A designed minibinder for a spherulation-specific family 4 protein from Streptomyces

The target is a spherulation-specific family 4 protein from unclassified Streptomyces.

Target sequence: MVINPANGPGPSPDPAFTAAAGALREAGARRLGYVDTDYGARSTAEVAEDVVRHREWYGADGCFLDRVTSDPAELPACRRLVRAVRRLGATTVVLNPGVHPAPGYARVADLTVTFEGHWTTYVSAFSRPAWTARHPPDRFCHLVYGVPEALVPLAVRTARERGAAVYGPVTGEPPNPWAQLTPALSEAD
Starting binder sequence: MKTKEEKYIEKNEKAFEDAMEIIEEYYKKQHSGMDSKELEKKLEKIRNGIKNFFFFYFLFDDD

Here is the predicted structure of the unmutated complex.
Amino acid sequence: MVINPANGPGPSPDPAFTAAAGALREAGARRLGYVDTDYGARSTAEVAEDVVRHREWYGADGCFLDRVTSDPAELPACRRLVRAVRRLGATTVVLNPGVHPAPGYARVADLTVTFEGHWTTYVSAFSRPAWTARHPPDRFCHLVYGVPEALVPLAVRTARERGAAVYGPVTGEPPNPWAQLTPALSEAD
Amino acid sequence: MKTKEEKYIEKNEKAFEDAMEIIEEYYKKQHSGMDSKELEKKLEKIRNGIKNFFFFYFLFDDD
């Protein structure tokens, strides 16, 4: 699970989110703290503060770095950022450029999100760059929304065939498909 | 018999619903006496703020 109380950890601990994070831990669900990097516009110190807050307030084992750069020119800065984050005790680091970045990004963190989009785009317009075959599938993540409930197993198989061993098919639709986490509440037949 | 993927998905969906229930009960107690429309708006804002992404059906976990 990615925890995101306030586009990040917020300015102070929220007791409701602390309790929820505790319930997730007891259930054996992984907890990652959401941290926006704003394509490098946020300083390492600002990102590090968010990472520390997620760990201390919510027991997050790692972080989900959002709006990450994909450009080869910015790879050295991304590498330095991830190095700083790991020194703070983040054992799992996820990069979300949301697209296939320059190949070097795949070696920077534990996981790279190389697709984020609607199921129909995933079916019709996905293209796997050849360089991804040089890496284990567990380095890549595909986040697919708007998946019909009956097709969730097909979405899982499709991600695996496309070289991603990590995936998150959801039935939710824009503007916030990830906030709808109970597909069973859908009346769809 | 369910697959490893199906069991992982079910575990995480249940954990999310339990966490959301905790959060909703917490804020209902803090806002006792609030009319149901106001409470619903507040809970919707909290739900959006959690952004519980089942981003990760991690196959390398506990199997």
């Amino acid at each position: 699970m990615v925890i995101n109380p306030a586009n990040g950890p917020g300015p102070s601990p929220d007791p409701a989110f602390t309790a929820a994070a505790g319930a997730l831990r007891e259930a054996g669900a992984r907890r990652l703290g959401y941290v926006d990097t704003d394509y490098g516009a946020r300083s390492t110190a600002e990102v590090a503060e968010d990472v520390v807050r997620h760990r201390e307030w919510y027991g997050a084992d790692g972080c989900f770095l959002d709006r990450v750069t994909s450009d080869p020119a910015e790879l050295p800065a991304c590498r330095r950022l991830v190095r700083a984050v790991r020194r703070l005790g983040a054992t799992t680091v996820v990069l979300n450029p949301g697209v296939h970045p320059a190949p070097g990004y795949a070696r920077v963190a534990d996981l790279t999100v190389t697709f984020e989009g609607h199921w129909t785009t995933y079916v019709s317009a996905f293209s796997r760059p050849a360089w991804t075959a040089r890496h284990p599938p567990d380095r890549f993540c595909h986040l697919v929304y708007g998946v019909p409930e009956a097709l969730v197993p097909l979405a899982v198989r499709t991600a695996r065939e496309r070289g991603a061993a990590v995936y998150g098919p959801v039935t939710g639709e824009p503007p916030n498909p990830w906030a709808q986490l109970t597909p069973a509440l859908s009346e769809a037949d | 018999m369910k697959t490893k993927e199906e069991k992982y998905i079910e575990k995480n969906e249940k954990a999310f619903e339990d966490a959301m229930e905790i959060i909703e009960e917490y804020y209902k107690k803090q806002h006792s006496g609030m009319d149901s429309k106001e409470l619903e708006k507040k809970l919707e804002k909290i739900r959006n703020g959690i952004k519980n992404f089942f981003f990760f059906y991690f196959l390398f976990d506990d199997d």

Every structure and every binding outcome discussed here is a computer prediction, not a laboratory measurement.

Tell me if E17M and A19L, made together, compromise binding. Both positions are on the binder's first helix. Glu17 lightly touches the target's Leu181, while Ala19 nestles against the target's Ala20 and Leu24. Yes, predicted binding is compromised, and the starting design stays the incumbent. The model finds no trustworthy placement for the pair, so there are no new contacts to read. Leucine is much bulkier than alanine, and crowding against the target's helix is a plausible cause, though Met17 may share the blame.

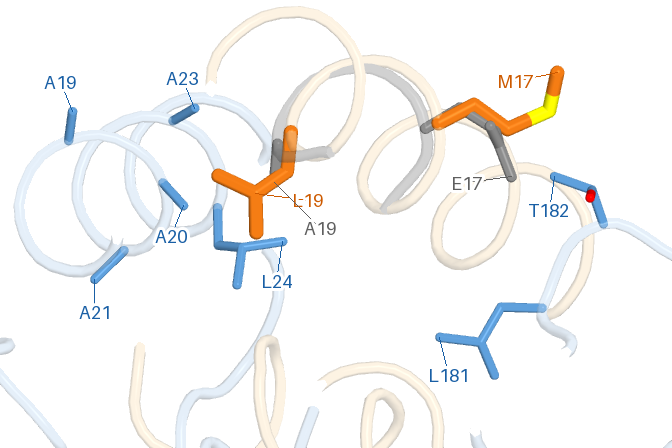
Binder mutations A19L and E17M, with the old side chains gray, the new ones orange and target residues including Ala20, Leu24 and Leu181 blue. The close-ups each come from a single predicted structure, whose polar contacts are dashed; the description keeps to bonds found in a majority of the models.

Can the K11S and F58S variant out-bind the incumbent? Lys11, on the first helix, brushes the target's Ala27 and Gly28. Phe58, in the binder's long tail loop, lies against the target's Arg30. No, it falls short in the prediction, and the incumbent stands. Again the new contacts can't be read with confidence. Serine is small and polar, so it probably cannot replace the broad surface that Phe58 offers, but the two mutations are not separated.

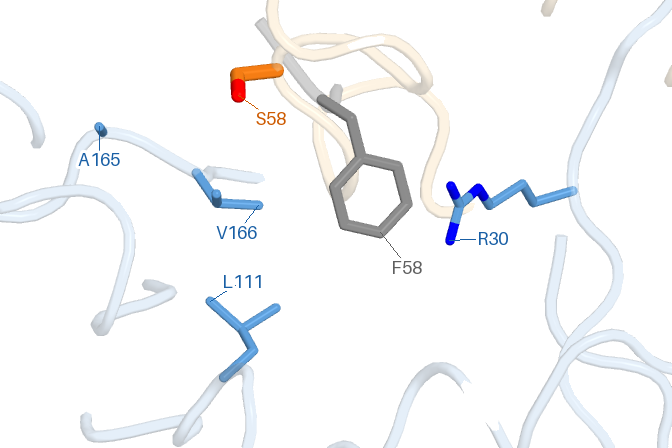
Binder mutation F58S beside the target's Arg30, Leu111, Ala165 and Val166.

I wonder if you could help me understand the effect of A15L and F53G on how well the binder recognises the target. Ala15, on the first helix, sits lightly by the target's Leu24, Ala27 and Ala29. Phe53, in the loop, packs against the target's Val2 and Trp178. Predicted recognition suffers, and neither mutation is kept. The variant's interface is not confidently placed. Glycine has no side chain to cover Val2 and Trp178, which is a likely part of the loss. Leu15 could be another.

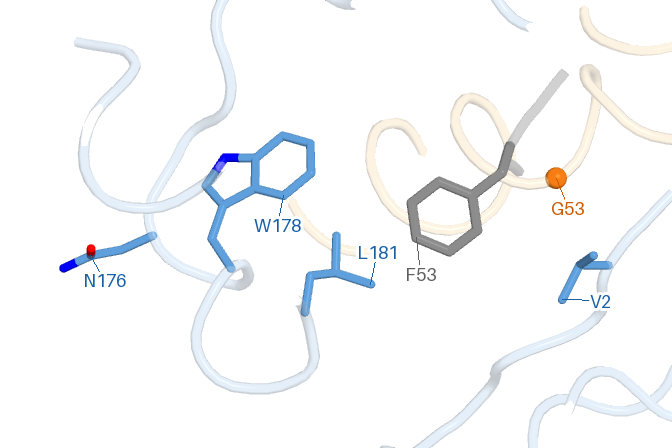
Binder mutation F53G beside the target's Val2, Asn176, Trp178 and Leu181.

Is the variant carrying F53Y and F56Y worth pursuing for binding? Phe53 is the residue we have just met, against Val2 and Trp178. Phe56, further along the loop, packs on the target's Val2, Leu32, Phe64, Val94 and Leu111. Not for binding: the prediction is about level, so the incumbent is retained. Tyr53 keeps Val2 and Trp178 and adds Phe64 and Leu143, while Tyr56 has no lasting contact with the target. Tyrosine is still a large aromatic, which may be why position 53 accepts it. A gain there could be offsetting a loss at 56, but this step can't tell us.

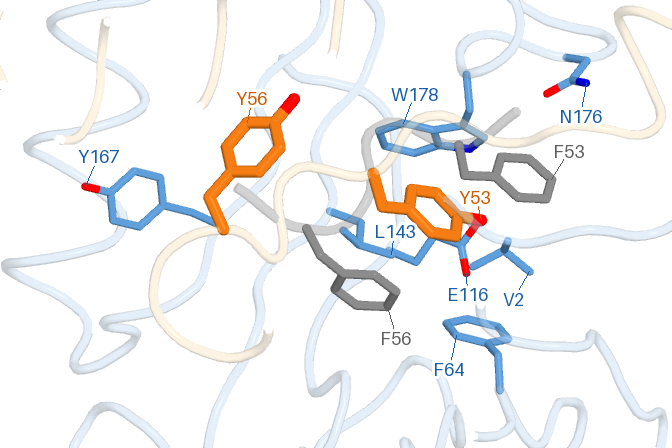
Binder mutations F53Y and F56Y, with the target's Val2, Phe64, Leu143 and Trp178 among the residues drawn.

Is the variant with E5Q and F55Y predicted to strengthen or weaken binding to the target? Glu5, near the start of the first helix, forms a salt bridge with the target's Arg160. Phe55, in the loop, lightly meets the target's Tyr167 and Gly168. Neither: predicted binding stays about the same, and the incumbent is unchanged. Gln5 gives up the charge pairing but hydrogen-bonds to Arg160 and Tyr167, which may compensate. Tyr55 holds no steady contact.

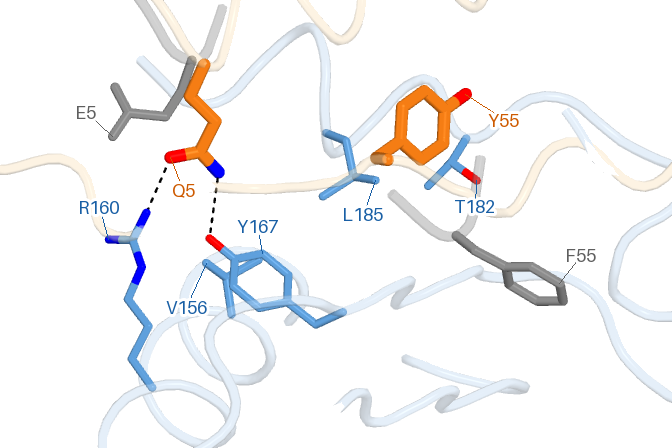
Binder mutations F55Y and E5Q near the target's Arg160, Tyr167, Thr182 and Leu185, with the old binder laid onto the new pose.

Would Y26N and I50Y make the binder better? Tyr26, late in the first helix, packs on the target's Pro15 and Ala16. Ile50, where the second helix gives way to the loop, packs on the target's Phe17. Probably not; it looks much worse in the prediction, and both mutations are dropped. No reliable contacts emerge for either new residue. Asparagine is smaller and more polar than tyrosine, so it likely covers Pro15 and Ala16 poorly. How much Tyr50 adds to the damage is unknown.

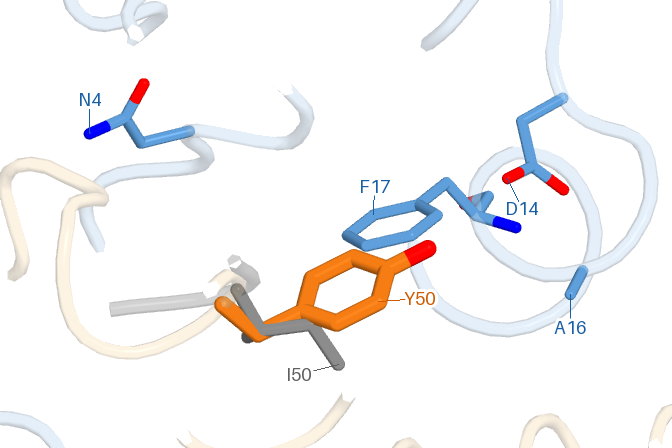
Binder mutation I50Y by the target's Asn4, Asp14, Ala16 and Phe17, with the variant laid onto the earlier pose.

Tell me if K51Q and Y57R compromise binding. Both are in the loop: Lys51 has slight contact with the target's Val2, Asn4, Asn176 and Trp178, and Tyr57 with its Ala165. They don't; predicted binding becomes far stronger, and the variant carrying both is the new incumbent. The whole pose shifts. Residue 51 now makes a backbone-to-backbone hydrogen bond with Val2, and Arg57 lightly touches Ala165 and Val166. Elsewhere, Ile50 gains Met1 and Phe54 gains Leu111, while Asn12 loses Met1. With so much moving at once, the contacts don't say which mutation matters more.

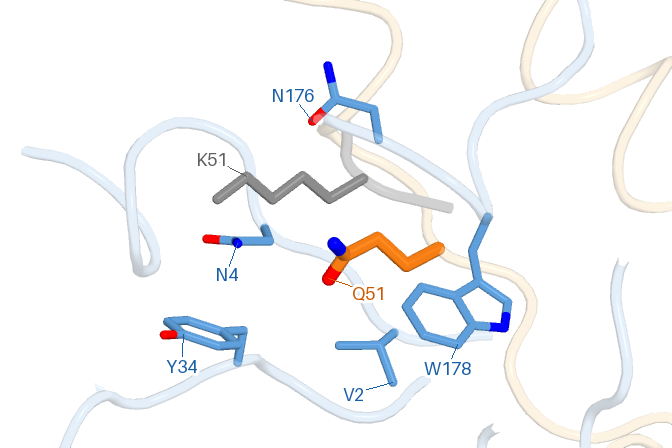
Binder mutation K51Q among the target's Val2, Asn4, Tyr34, Asn176 and Trp178.

Can the F16L and F53L variant out-bind this incumbent? Phe16, on the first helix, packs on the target's Met1 and Leu181. Phe53 now covers the target's Val2, Phe64, Leu143 and Trp178. No, it falls far short in the prediction, and both phenylalanines stay. Leu16 touches the same two residues as before, and Leu53 loses only Leu143. The contact lists therefore look milder than the outcome. Leucine is greasy but not aromatic, so losing two flat rings is a reasonable suspicion.

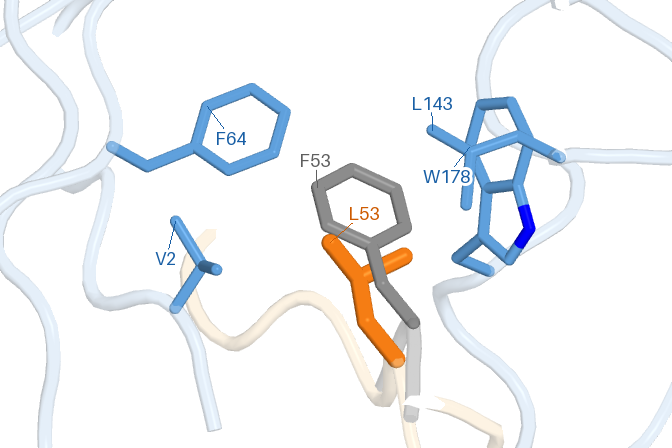
Binder mutation F53L against the target's Val2, Phe64, Leu143 and Trp178.

I wonder if you could help me understand the effect of Q51Y and R57F on how well the binder recognises the target. These revisit the two positions changed in the incumbent: Gln51 with its backbone bond to Val2, and Arg57 lightly against Ala165 and Val166. Predicted recognition suffers badly, so Gln51 and Arg57 remain. Tyr51 packs on Trp178 but the bond to Val2 is gone, and Phe57 buries itself among Met1, Leu32, Val94 and Leu111. The pose moves, and Ile23 of the binder loses the target's Phe17. More greasy contact at position 57 evidently doesn't guarantee a better prediction; the rearrangement probably costs more than it earns.

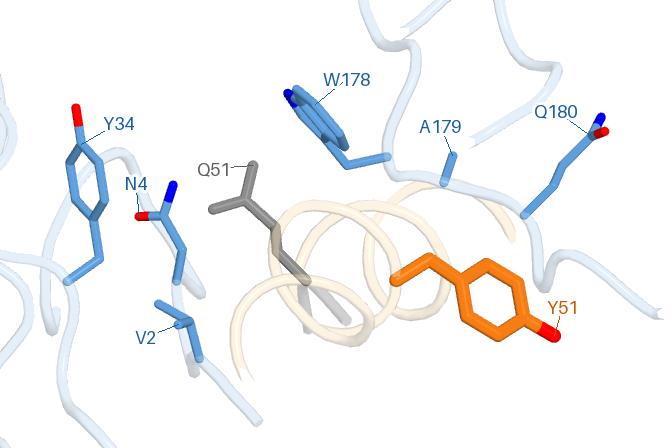
Binder mutation Q51Y near the target's Val2, Asn4, Trp178 and Ala179.

Is the variant with E17D and A19K worth pursuing for binding? In the incumbent, Glu17 packs on the target's Leu181, and Ala19 on its Leu24. No, it is predicted to bind far worse, and neither mutation is adopted. Asp17 only grazes Leu185. Lys19 reaches Leu24, Ala27 and Ala29, yet the pose shifts and Ile22 loses the target's Ala19 and Ala20. A long, charged side chain probably fits poorly at this close helix contact, although the shorter Asp17 is changed alongside it.

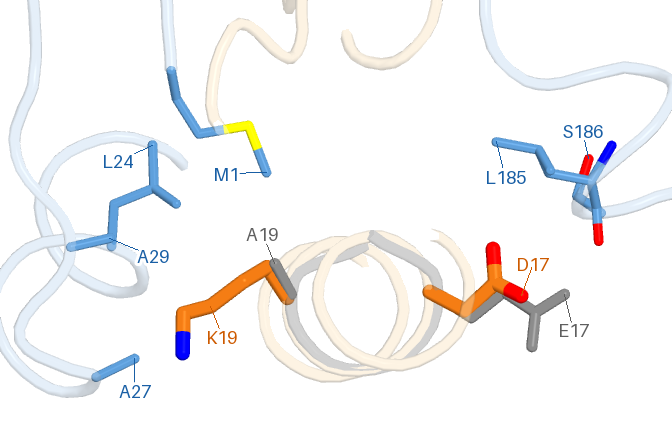
Binder mutations A19K and E17D near the target's Leu24, Ala27, Ala29 and Leu185, with the old binder laid onto the new pose.

Is the variant with K7M and I50L predicted to strengthen or weaken binding to the target? Lys7, on the first helix, has no steady contact with the target. Ile50 packs on the target's Met1 and Phe17. It is predicted to strengthen it, and the variant with both mutations becomes the incumbent. Met7 still touches nothing steadily, and Leu50 keeps Met1 but gives up Phe17. Around them, Phe16 gains Ala179, Ala19 regains Ala20, and Asn52 forms a backbone-to-backbone bond with Trp178. These extra contacts may explain the gain, but not which mutation brings it.

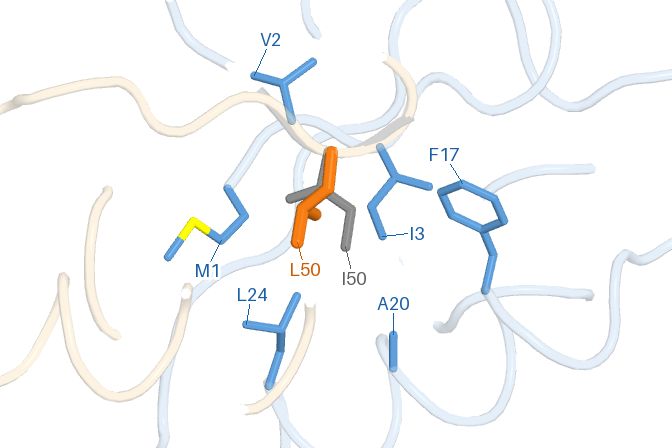
Binder mutation I50L near the target's Met1, Val2, Phe17 and Ala20.

Would N12R and E13D make the binder better? Both are on the first helix, where Asn12 skims the target's Met1 and Glu13 packs on its Leu181. Probably not; the prediction is far worse, and the incumbent holds. Arg12 spreads lightly over Met1, Gly168, Pro169 and Thr182, and Asp13 still reaches Leu181. Meanwhile the binder's Arg57 loses its salt bridge with the target's Asp138, and Ile9 loses Leu185. Losing that charge pairing may well contribute.

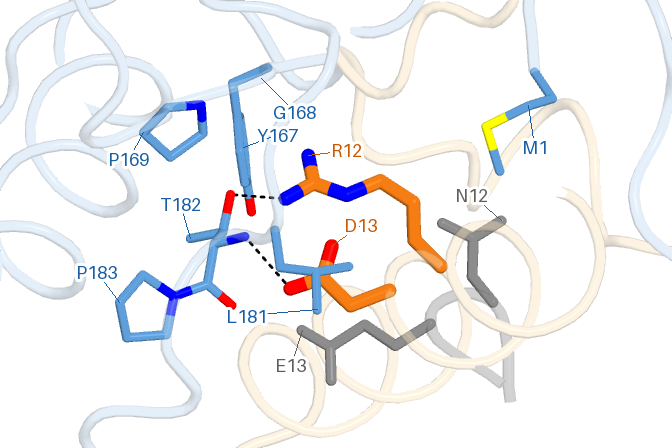
Binder mutations E13D and N12R beside the target's Met1, Gly168, Pro169 and Leu181.

Tell me if I23A and F53G compromise binding. Ile23, on the first helix, packs on the target's Ala16, Phe17 and Ala20, and Phe53 on Val2, Phe64, Leu143 and Trp178. Yes, predicted binding is compromised, and both original residues stay. Ala23 merely skims Ala16 and Ala20, while Gly53 sits lightly by Tyr167, Gly168, Pro169 and Val170. Both replacements are much smaller, so the likely cost is lost greasy cover, shared between them in unknown proportion.

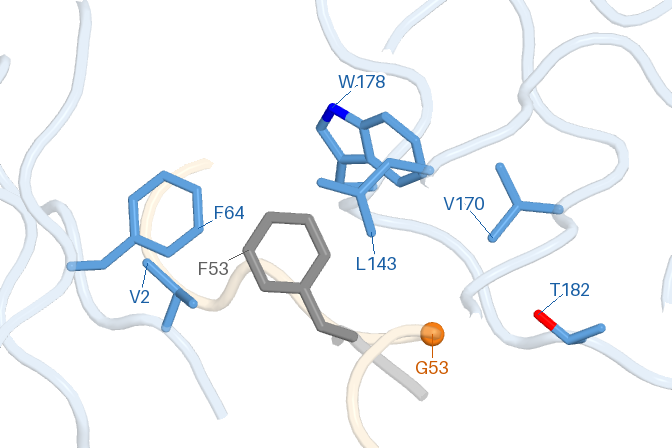
Binder mutation F53G near the target's Val2, Phe64, Leu143 and Trp178.

Can the N52P and F54M variant out-bind the incumbent? Asn52, in the loop, packs on the target's Met1 and makes a backbone-to-backbone bond with Trp178. Phe54 bonds through its backbone with Tyr167 and packs on Leu185. No, it roughly ties in the prediction, so neither mutation is carried forward. Pro52 trades its old contacts for Ala179, Gln180 and Leu181, and Met54 only brushes Val166 and Tyr167. Phe55 gains Leu32 and Phe64, but Phe16 loses Ala179 and Gln180. Gains and losses plausibly balance.

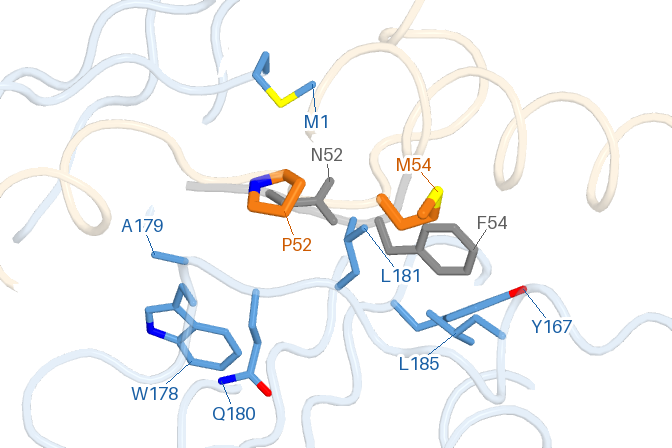
Binder mutations N52P and F54M among the target's Met1, Tyr167, Trp178 and Leu181.

I wonder if you could help me understand the effect of E17A and R57Q on how well the binder recognises the target. Glu17 packs on Leu181; Arg57 makes a salt bridge with the target's Asp138. Predicted recognition suffers, and the incumbent remains. Ala17 has no steady contact, and Gln57 hydrogen-bonds to the backbone of Asp138. Glutamine is uncharged, so it cannot keep the salt bridge, a likely share of the loss.

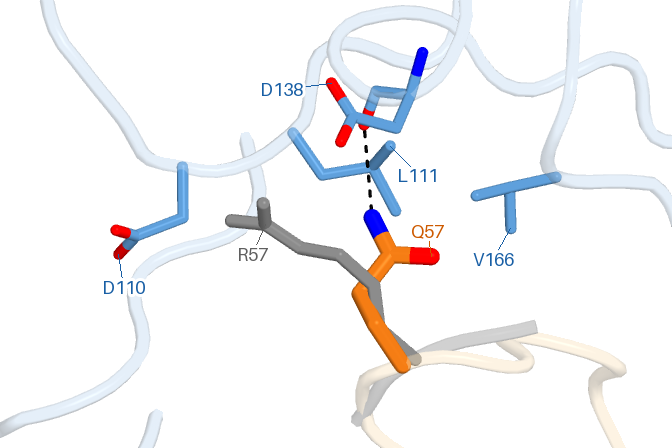
Binder mutation R57Q by the target's Asp110, Leu111, Asp138 and Val166.

Is the variant with N12D and F56E worth pursuing for binding? Asn12 grazes Met1, and Phe56 now packs on the target's Ala165 and Tyr167. No, it is predicted to bind worse, and both mutations are set aside. Asp12 still grazes Met1, while Glu56 has only light contact with Arg160, Val166 and Tyr167. A charged side chain probably replaces the aromatic packing poorly, even with Arg160 nearby.

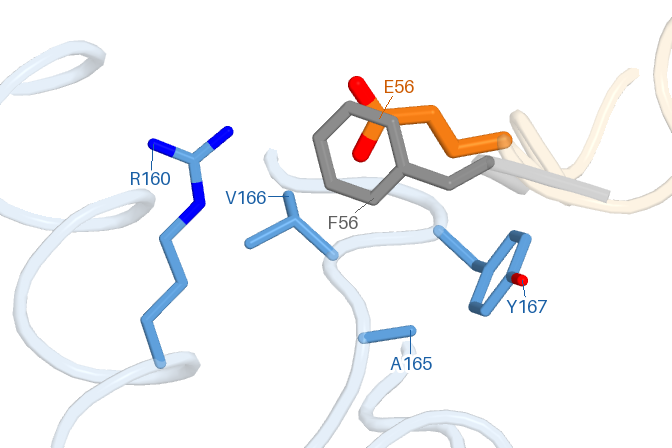
Binder mutation F56E near the target's Arg160, Ala165, Val166 and Tyr167.

Is the variant with E6D and D61N predicted to strengthen or weaken binding to the target? Glu6, on the first helix, lightly touches the target's Glu187. Asp61, near the end of the tail, bonds backbone to backbone with Gly28. It is predicted to weaken it, and the incumbent is kept. Asp6 loses its slight contact, but Asn61 preserves the backbone bond. These small differences don't really explain the result.

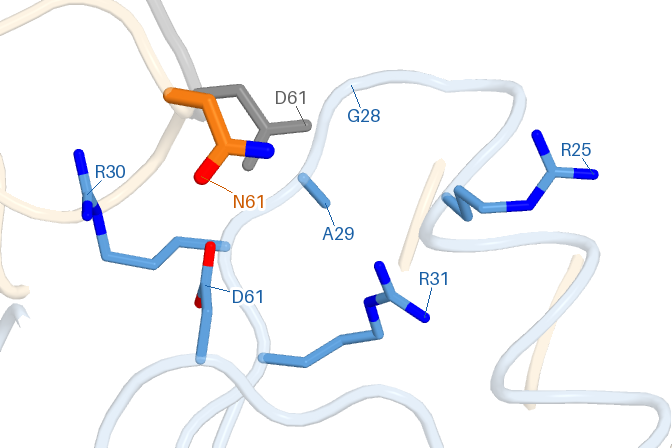
Binder mutation D61N near the target's Gly28, Ala29 and Arg30.

The overall best is therefore the incumbent with K7M, I50L, K51Q and Y57R, predicted to bind far better than the starting design.

Final binder sequence: MKTKEEMYIEKNEKAFEDAMEIIEEYYKKQHSGMDSKELEKKLEKIRNGLQNFFFFRFLFDDD

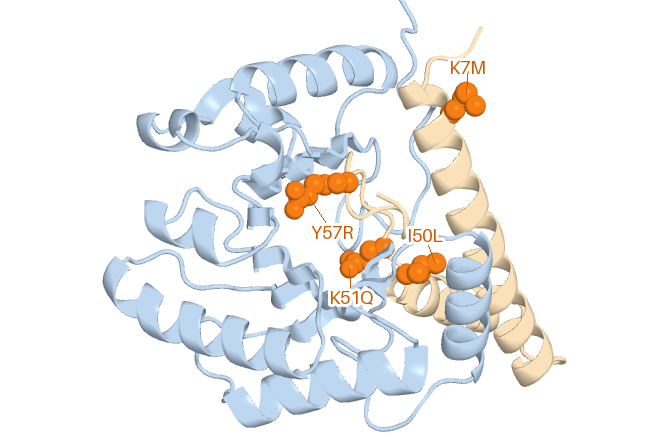
The whole final complex, with the target pale blue, the binder pale orange and the side chains that differ from the start shown as orange spheres.

So what does this target want from a binder? The predictions favor a first helix with small Ala19 close to the target's Ala20 and Leu24; both larger replacements come with losses, though always alongside a change at Glu17. Keep Glu17 too, since methionine, aspartate and alanine all accompany worse predictions, again never alone. Greasy Ile23 and aromatic Phe16 and Tyr26 look worth preserving, each on the evidence of one paired step.

In the loop, position 53 favors a large aromatic over Val2 and Trp178: tyrosine is tolerated, while glycine and leucine appear only in weaker variants. Position 56 tolerates tyrosine in a paired step but seems a poor place for glutamate. At 57, arginine facing Asp138 is the best choice seen; tyrosine, phenylalanine and glutamine all belong to weaker designs. Gln51 and Leu50 suit the best design, but their own shares of the gains remain unresolved. Glu5 can become glutamine without a clear predicted cost. Above all, avoid judging a mutation by its contact count: a new side chain can touch more of the target while the rest of the interface slips.